The starting design is a nanobody against an Allergen V5/Tpx-1 family protein from Streptomyces. Every structure and outcome here is computed rather than measured, and real binding may differ.

Target sequence: MVEASAAPAAPQAAGALPAAQAKVLELVNQARAAAGCPALTANEKLTKAAQDHSADMAAHRNMSHTGSDGSDAGQRITRAGYQWRTYGENVAYGYSTPEQVMEGWMNSPGHKRNILDCSYKEIGIGLAQPGQYWTQDFGATR

Starting nanobody: QVQLVETGGGLVQPGGSLRLSCTASGFTSRIAFMTWYRQAPGKQRELVAVIFYDGSFINYTDSVRGRFTISRDNTKNMVYLQMNSLKPEDTAVYYCNVIFYDSWGQGTQVTVSS

In silico complex, binder last:
């Protein structure tokens, strides 16, 4: 029997992200501070949605806002228990470092718009192997 | 390897002007944000100005708003800071930075004194 390596645990307590995702949060908040937006805080429900979607994209080698089950980001975020008033999602693959993926997103107008939307309050960040599949799920609650 | 080179500093009287330049090199992708920071002796480095690569967003710290103008030349990966109506409080080492970048150049000294 091949022993499966443990995937990162279910979403950790608020502010307790794995090192790569914690760095993405830091860089997001650097960009937001430069733009005059409030800092985002990590949210465990958004993190679960983001991590599950990264894992789904990696398992299927398919970067998309549509999950393999046909779900969109709002459905995944709702399924994770987040009562959103507004949400957004960025995805990427193939970037080896938090800095590289953040530069890629900030050079894309649509992705940049999500990161710099001052109406968001919270974020979840996922990363899955193989292939370096990244997800950012942004939100504000009702 | 990424390099940031600041130029254009100097000694100027209150009310004078200077134009700072910064060249960013060694990047393999388009630089999204370019920024100016400054650090006065004994103080923390503070953000001065920021500009997006397409010019869609420009912001300044309150103490320089209306006196400083940031601009960039994307074909050369250069950023500029036009500093007008300089005050002794503007005395600092000025650094350019590419957002998300952990390394800093030498900076360029600006001294405003009579």
């Amino acid at each position: 029997m091949v022993e499966a390596s443990a995937a990162p645990a279910a979403p950790q307590a608020a502010g307790a992200l794995p090192a790569a995702q914690a760095k993405v949060l830091e860089l997001v908040n650097q960009a937001r501070a430069a733009a005059g937006c409030p800092a985002l805080t990590a949210n465990e429900k958004l993190t679960k949605a983001a991590q599950d979607h990264s894992a789904d994209m990696a398992a299927h080698r398919n970067m998309s806002h549509t999950g393999s089950d046909g779900s969109d980001a709002g459905q995944r975020i709702t399924r994770a228990g987040y009562q959103w008033r507004t949400y957004g999602e960025n995805v990427a693959y193939g970037y080896s470092t938090p800095e590289q993926v953040m530069e890629g997103w900030m050079n894309s107008p649509g992705h940049k718009r999500n990161i710099l939307d001052c109406s968001y309050k919270e974020i979840g960040i996922g990363l899955a192997q193989p292939g370096q599949y990244w997800t950012q799920d942004f939100g504000a609650t009702r | 390897q990424v390099q940031l080179v600041e130029t254009g500093g100097g000694l100027v009287q209150p009310g004078g002007s200077l134009r700072l330049s910064c060249t960013a090199s060694g990047f393999t992708s388009r630089i999204a944000f370019m920024t100016w920071y400054r650090q006065a002796p004994g103080k923390q480095r503070e953000l001065v100005a920021v500009i997006f690569y397409d010019g869609s967003f420009i912001n300044y710290t309150d103490s320089v708003r209306g006196r400083f103008t940031i601009s960039r030349d994307n074909t050369k990966n250069m950023v500029y800071l036009q500093m007008n109506s300089l005050k002794p409080e503007d005395t600092a080492v000025y650094y350019c930075n590419v957002i998300f970048y952990d390394s800093w150049g030498q900076g360029t000294q600006v001294t405003v004194s009579s």

Numbering runs sequentially along each chain, not by an antibody scheme.

The nanobody sits on a largely helical surface. In CDR3, Phe100 rests against target Leu27, Ala31, Met102, Glu103 and Met106, with Ile99 alongside on target Gln30 and Ala31. In CDR1, Phe33 covers target Ala31, Ala34 and Met106, and the Arg30 backbone hydrogen-bonds to target Asn107. CDR2 lays Phe52 on target Met106, Lys112 and Leu116, Val50 on Ala34 and Phe57 on Ala35, while its Asp54 forms a salt bridge with Lys112.

## Round 1

S29Y, V50L and F100R together are predicted to be damaging. The variant has no reliable placement, so only the old contacts offer clues. Arginine brings charge to the mostly nonpolar patch under Phe100, a plausible cost, though the larger side chains replacing Val50 (on target Ala34) and Ser29 (grazing target Glu103) may also matter.

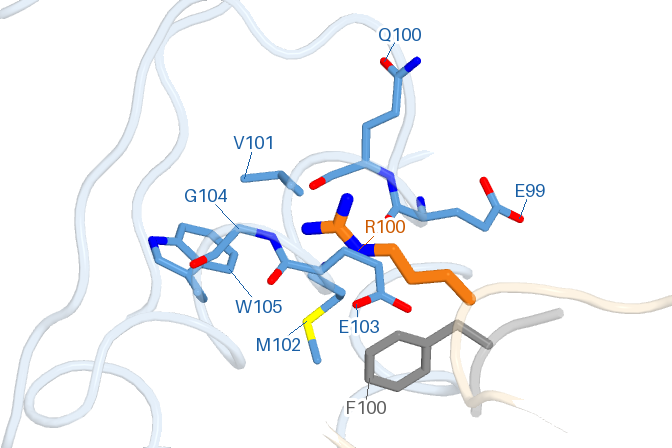
F100R overlaid on the earlier pose near target Met102 and Glu103, with the old side chain gray, the new one orange and target residues blue. Only one of the repeated predictions is pictured each time, with dashes for its possible hydrogen bonds; the description keeps to bonds found in a majority of the models.

## Round 2

With R30G and F100I, computed binding goes down, and the model cannot settle on a pose. Glycine removes the side chain that lay against target Asn107 and may loosen CDR1. Isoleucine stays hydrophobic but probably cannot span target Leu27 to Met106 as the ring does.

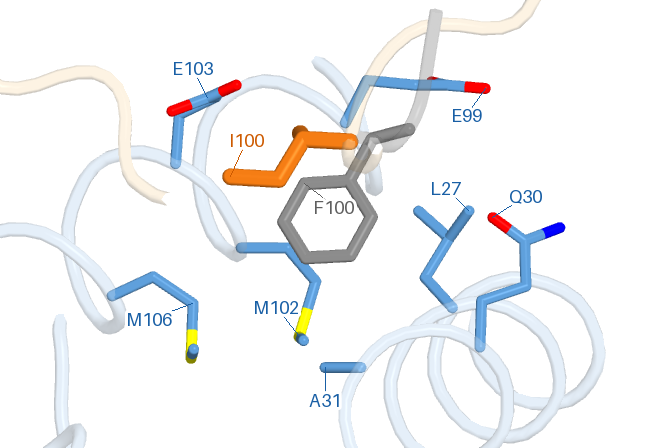
F100I superimposed on the earlier pose, with target Leu27, Met102 and Met106.

## Round 3

The pair Y53F and D54K is predicted to be damaging, and leaves the docking uncertain. Tyr53 only brushed target Asn107, whereas Asp54 paired with target Lys112. Reversing that charge would bring two lysines together, which suggests repulsion.

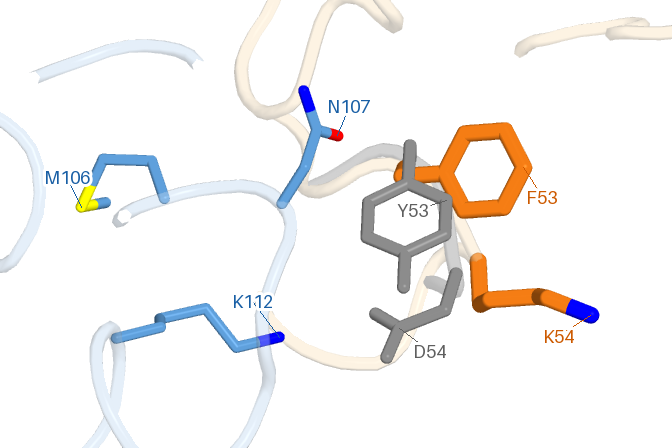
D54K and Y53F placed on the earlier pose beside target Asn107 and Lys112.

## Round 4

F57L, F100K and D102V send computed binding down. No dependable complex emerges. Asp102 had no lasting contact and Phe57 lay on target Ala35, so the likeliest cost is trading the broadly engaged Phe100 ring for a flexible, charged lysine.

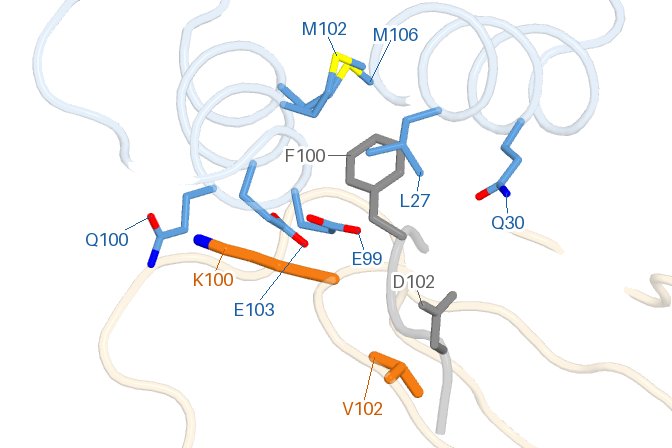
F100K and D102V overlaid on the earlier pose, with target Leu27, Gln30 and Met102.

## Round 5

Y53F with D102Q is predicted to be tolerated, with binding about level, and the starting design is kept. Phe53 has no persistent contact, Gln102 merely skims target Glu26 and Gln30, and Arg30 stops resting against target Asn107. Both mutated positions look peripheral, which points to D54K as the more likely problem in round 3.

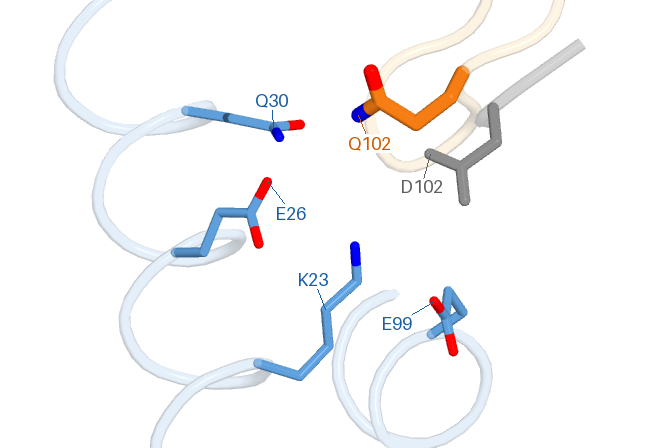
D102Q near target Glu26 and Gln30.

## Round 6

Computed binding goes down with R30Y and I31L. The pose becomes unreliable. Arg30 lay along target Asn107 and Ile31 scarcely reached target Glu103. A rigid ring or altered branching might disturb CDR1, but the contacts do not say which.

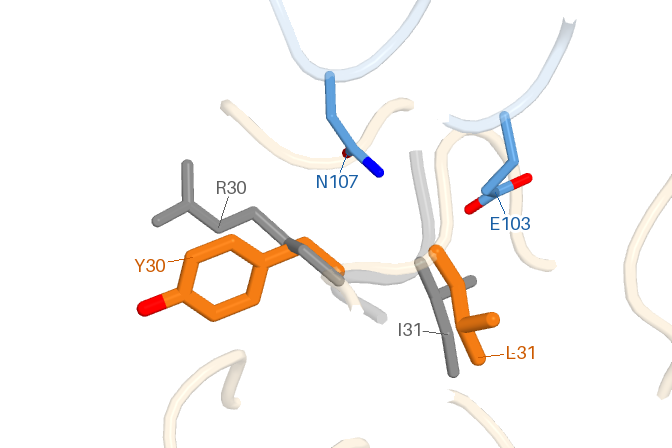
R30Y and I31L with target Glu103 and Asn107.

## Round 7

The combination of F33Y, S56R and F100Y is predicted to be damaging, with no trustworthy pose. Both tyrosines add a hydroxyl where phenylalanine met largely nonpolar surface around target Ala31 and Met106, and burying it without a partner would be costly. Arg56 could also repel target Lys112, which Ser56 just touched.

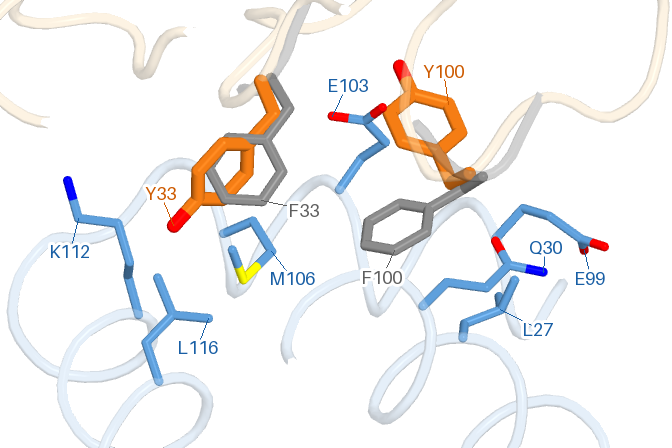
F100Y and F33Y laid over the earlier pose, with target Leu27, Glu103 and Met106.

## Round 8

F57L and F100K, this time without D102V, take computed binding down. Placement is again uncertain, so Val102 was not needed for the loss in round 4. Leucine preserves nonpolar character beside target Ala35, leaving Lys100 the stronger suspect.

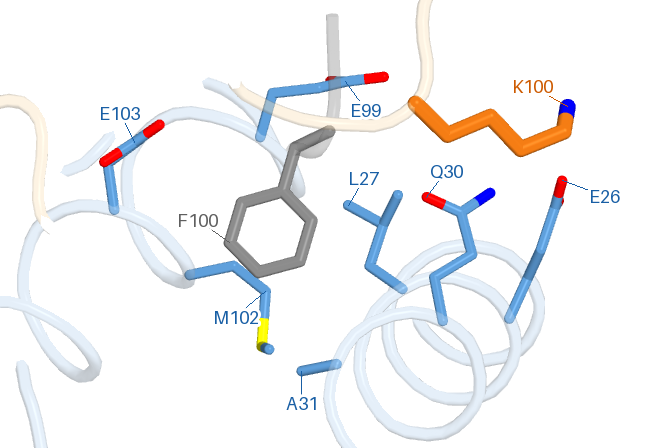
F100K superimposed on the earlier pose near target Leu27, Ala31 and Met102.

## Round 9

R30N, F33I and F57L are predicted to be advantageous, and this becomes the best design so far. Asn30 keeps the backbone hydrogen bond to target Asn107 without the packing. Ile33 holds target Ala31 but gives up Ala34 and Met106, and Leu57 still covers target Ala35. These reduced contacts do not explain the gain, though the presence of Leu57 further implicates Lys100 in rounds 4 and 8.

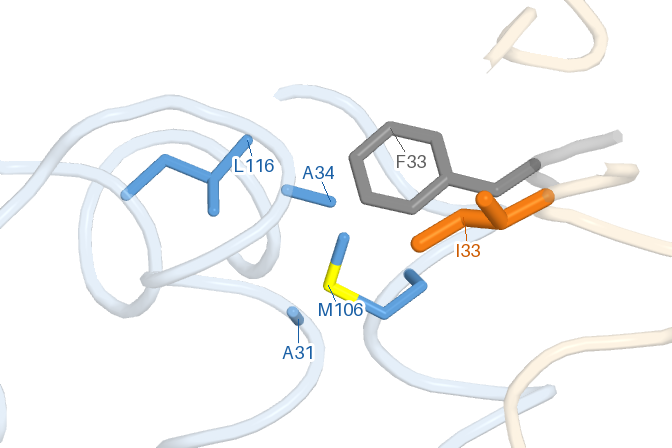
F33I with target Ala31, Ala34 and Met106.

## Round 10

After F52L, N59T and Y101S, computed binding goes down sharply and no clear pose remains. Phe52 lay across target Met106, Lys112 and Leu116, and Tyr101 against target Glu99 and Glu103, while Asn59 hardly met target Ala34. Shrinking both aromatics probably removes too much contact surface.

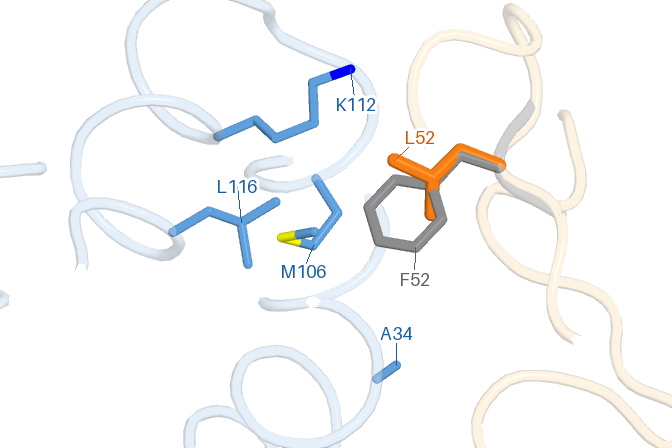
F52L overlaid on the earlier pose, with target Met106, Lys112 and Leu116.

## Round 11

S29R, F52I and D54W are predicted to be severely damaging. The model finds no convincing arrangement. Position 52 again loses its ring, and bulky tryptophan replaces the charged partner of target Lys112. Ser29 had little contact with target Glu103, so the CDR2 mutations seem the likelier causes.

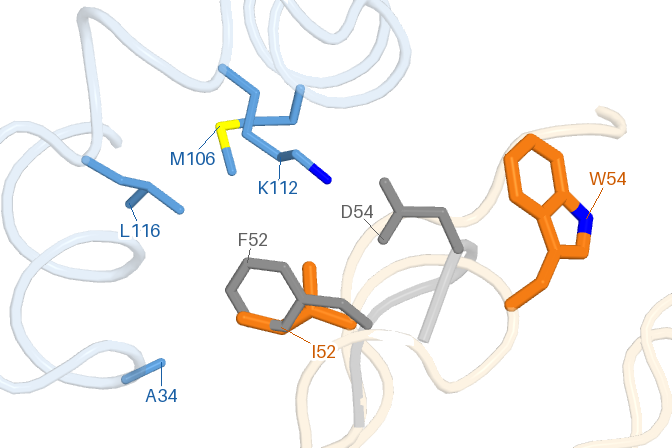
F52I and D54W placed on the earlier pose near target Met106 and Lys112.

## Round 12

I31Y, Y53F and L57R bring computed binding far down, and the docking is unresolved. Arginine puts a charge where leucine covered the methyl group of target Ala35, a poor chemical match. Y53F was tolerated in round 5, but a large ring in place of Ile31, at the fringe of target Glu103, could contribute.

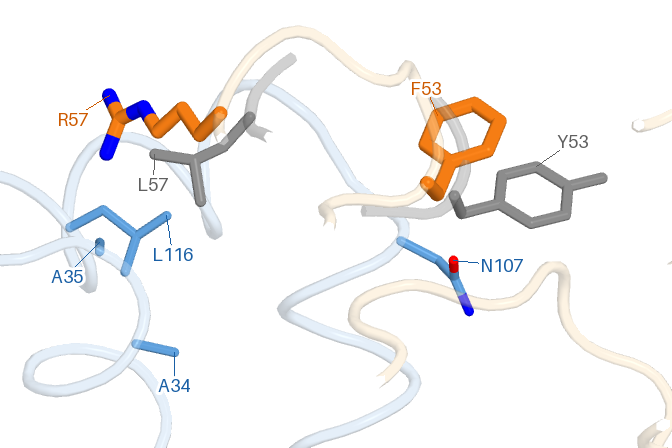
L57R and Y53F with target Ala35, Asn107 and Leu116.

## Round 13

Together, A32N, S56A and F100V are predicted to be very damaging, leaving no credible pose. Ala32 sat against target Met106, its backbone hydrogen-bonded to target Glu103, and asparagine may crowd that spot. Ala56 cannot keep serine's hydrogen bond to target Lys112, and valine offers much less surface than Phe100.

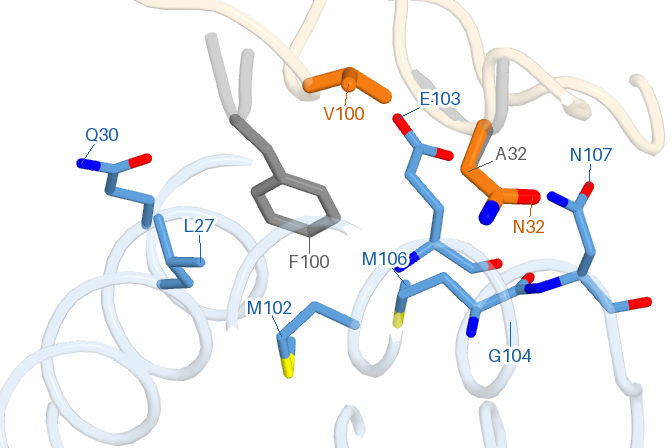
F100V and A32N laid over the earlier pose, with target Leu27, Glu103 and Met106.

## Round 14

With L57I and V98D, computed binding goes up substantially, making this the best design so far. Ile57 stays on target Ala35, while Phe52 gains contact with target Ala34 and Asn59 hydrogen-bonds to that residue's backbone. CDR2 may therefore be seated better. Asp98 lies close to the like-charged target Glu103, which valine only grazed. That would ordinarily be unfavorable, and neither mutation can be credited alone.

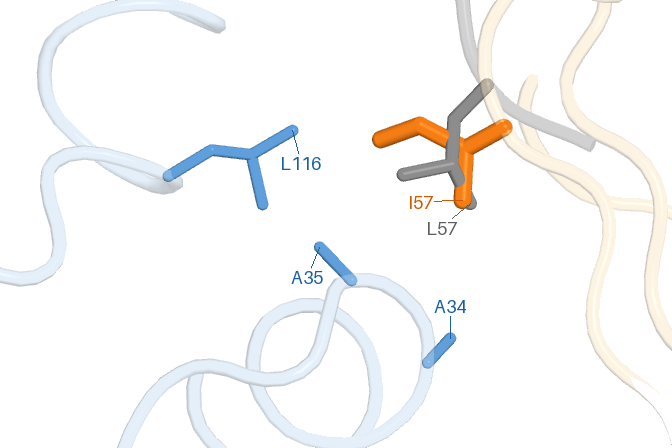
L57I with target Ala34, Ala35 and Leu116.

## Round 15

N30R, F52Y and I99L are predicted to be strongly damaging. Yet Arg30 adds hydrogen bonds and packing at target Asn107, and Leu99 keeps isoleucine's contact with target Gln30. Tyr52 hydrogen-bonds to the backbone of target Ala31 and lies on Met106 and Leu116, leaving Ala34 and Lys112. The ring appears to shift, but the contacts do not account for so large a loss.

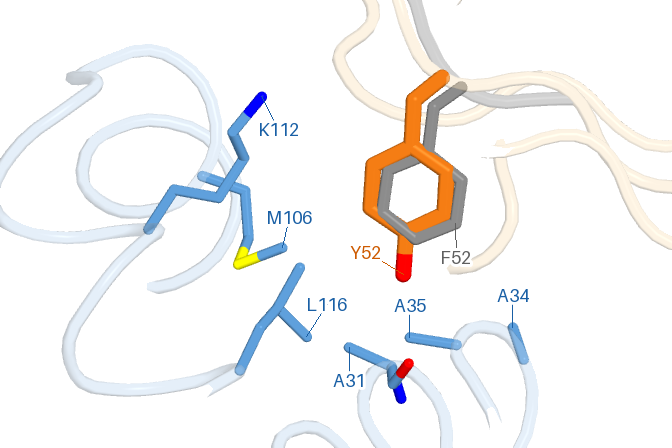
F52Y among target Ala31, Met106 and Leu116.

## Round 16

Computed binding goes up with N30R, I33F and F52Y, and the variant takes over as the best design so far. Arg30 adds a hydrogen bond and packing at target Asn107, and Phe33 recovers target Ala34 and Met106. Tyr52 now hydrogen-bonds to the backbone of target Met106 and rests on Lys112, although the Asp54 salt bridge is lost.

Round 15 shares Arg30 and Tyr52, so the difference lies in having Phe33, Ile99 or both. Perhaps Phe33 fills the space near target Ala31 and steers the tyrosine elsewhere.

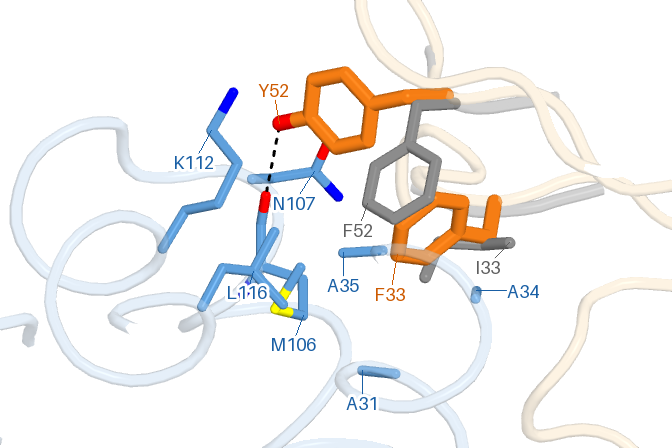
F52Y and I33F with target Ala31, Ala34, Met106 and Lys112.

## Round 17

F33Y, N59S and D98I are predicted to be highly damaging, and no well-defined complex results. Tyr33 again brings a hydroxyl to a nonpolar patch, and serine may be too short to reach the target Ala34 backbone as Asn59 did. Removing the like charge beside target Glu103 does not rescue the combination.

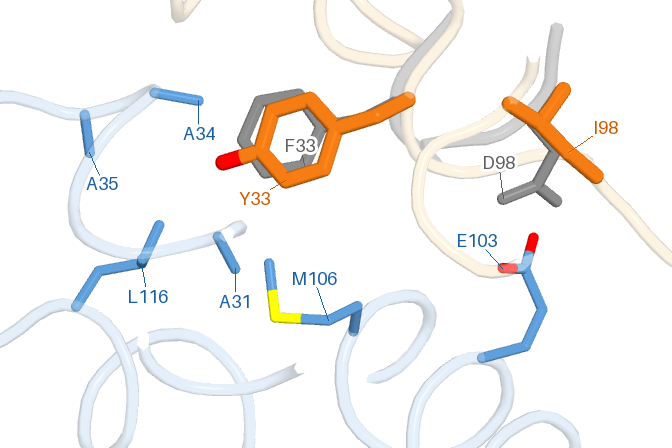
F33Y and D98I with target Ala34, Glu103 and Met106.

## What this target wants

The best design overall comes from round 16, with a confidently modelled interface and much better predicted binding than the start. Positions 30 and 33 are back to their original residues, leaving F52Y, F57I and V98D as the net mutations.

Final nanobody: QVQLVETGGGLVQPGGSLRLSCTASGFTSRIAFMTWYRQAPGKQRELVAVIYYDGSIINYTDSVRGRFTISRDNTKNMVYLQMNSLKPEDTAVYYCNDIFYDSWGQGTQVTVSS

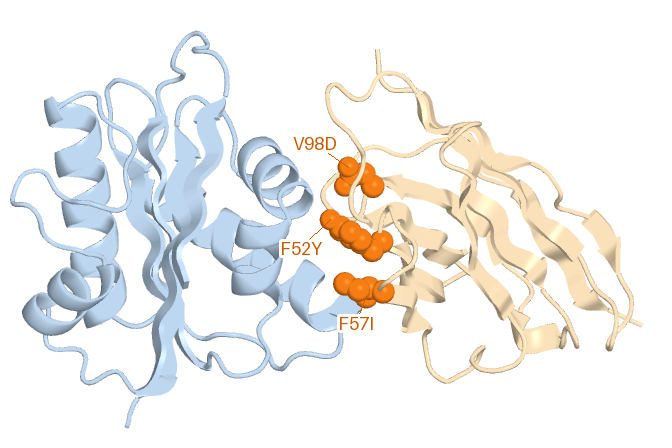
The final complex, with the target pale blue, the nanobody pale orange and side chains that differ from the start as orange spheres.

The predictions favor a hydrophobic center on the nanobody. Phe100 spans target Leu27, Ala31, Met102 and Met106, and every variant replacing it fares worse, though always alongside other mutations. Position 33 suits phenylalanine or isoleucine, and position 52 an aromatic ring, with tyrosine favored only in the company of Phe33 and Ile99. Small Ala32 fits against target Met106, Val50 against Ala34, and Ile57 against Ala35.

Around that center, the predictions favor hydrogen bonds from Arg30 to target Asn107, from the Ala32 backbone to target Glu103, and from Tyr52 and Asn59 to the target backbone. The Asp54 salt bridge appears dispensable, and Asp98 is accommodated without being shown to help by itself. On the evidence of combined mutations, the things to avoid are positive charge at nanobody positions 54, 57 and 100, tyrosine at 33 or 100, and aliphatic replacements for the rings at 52 and 100.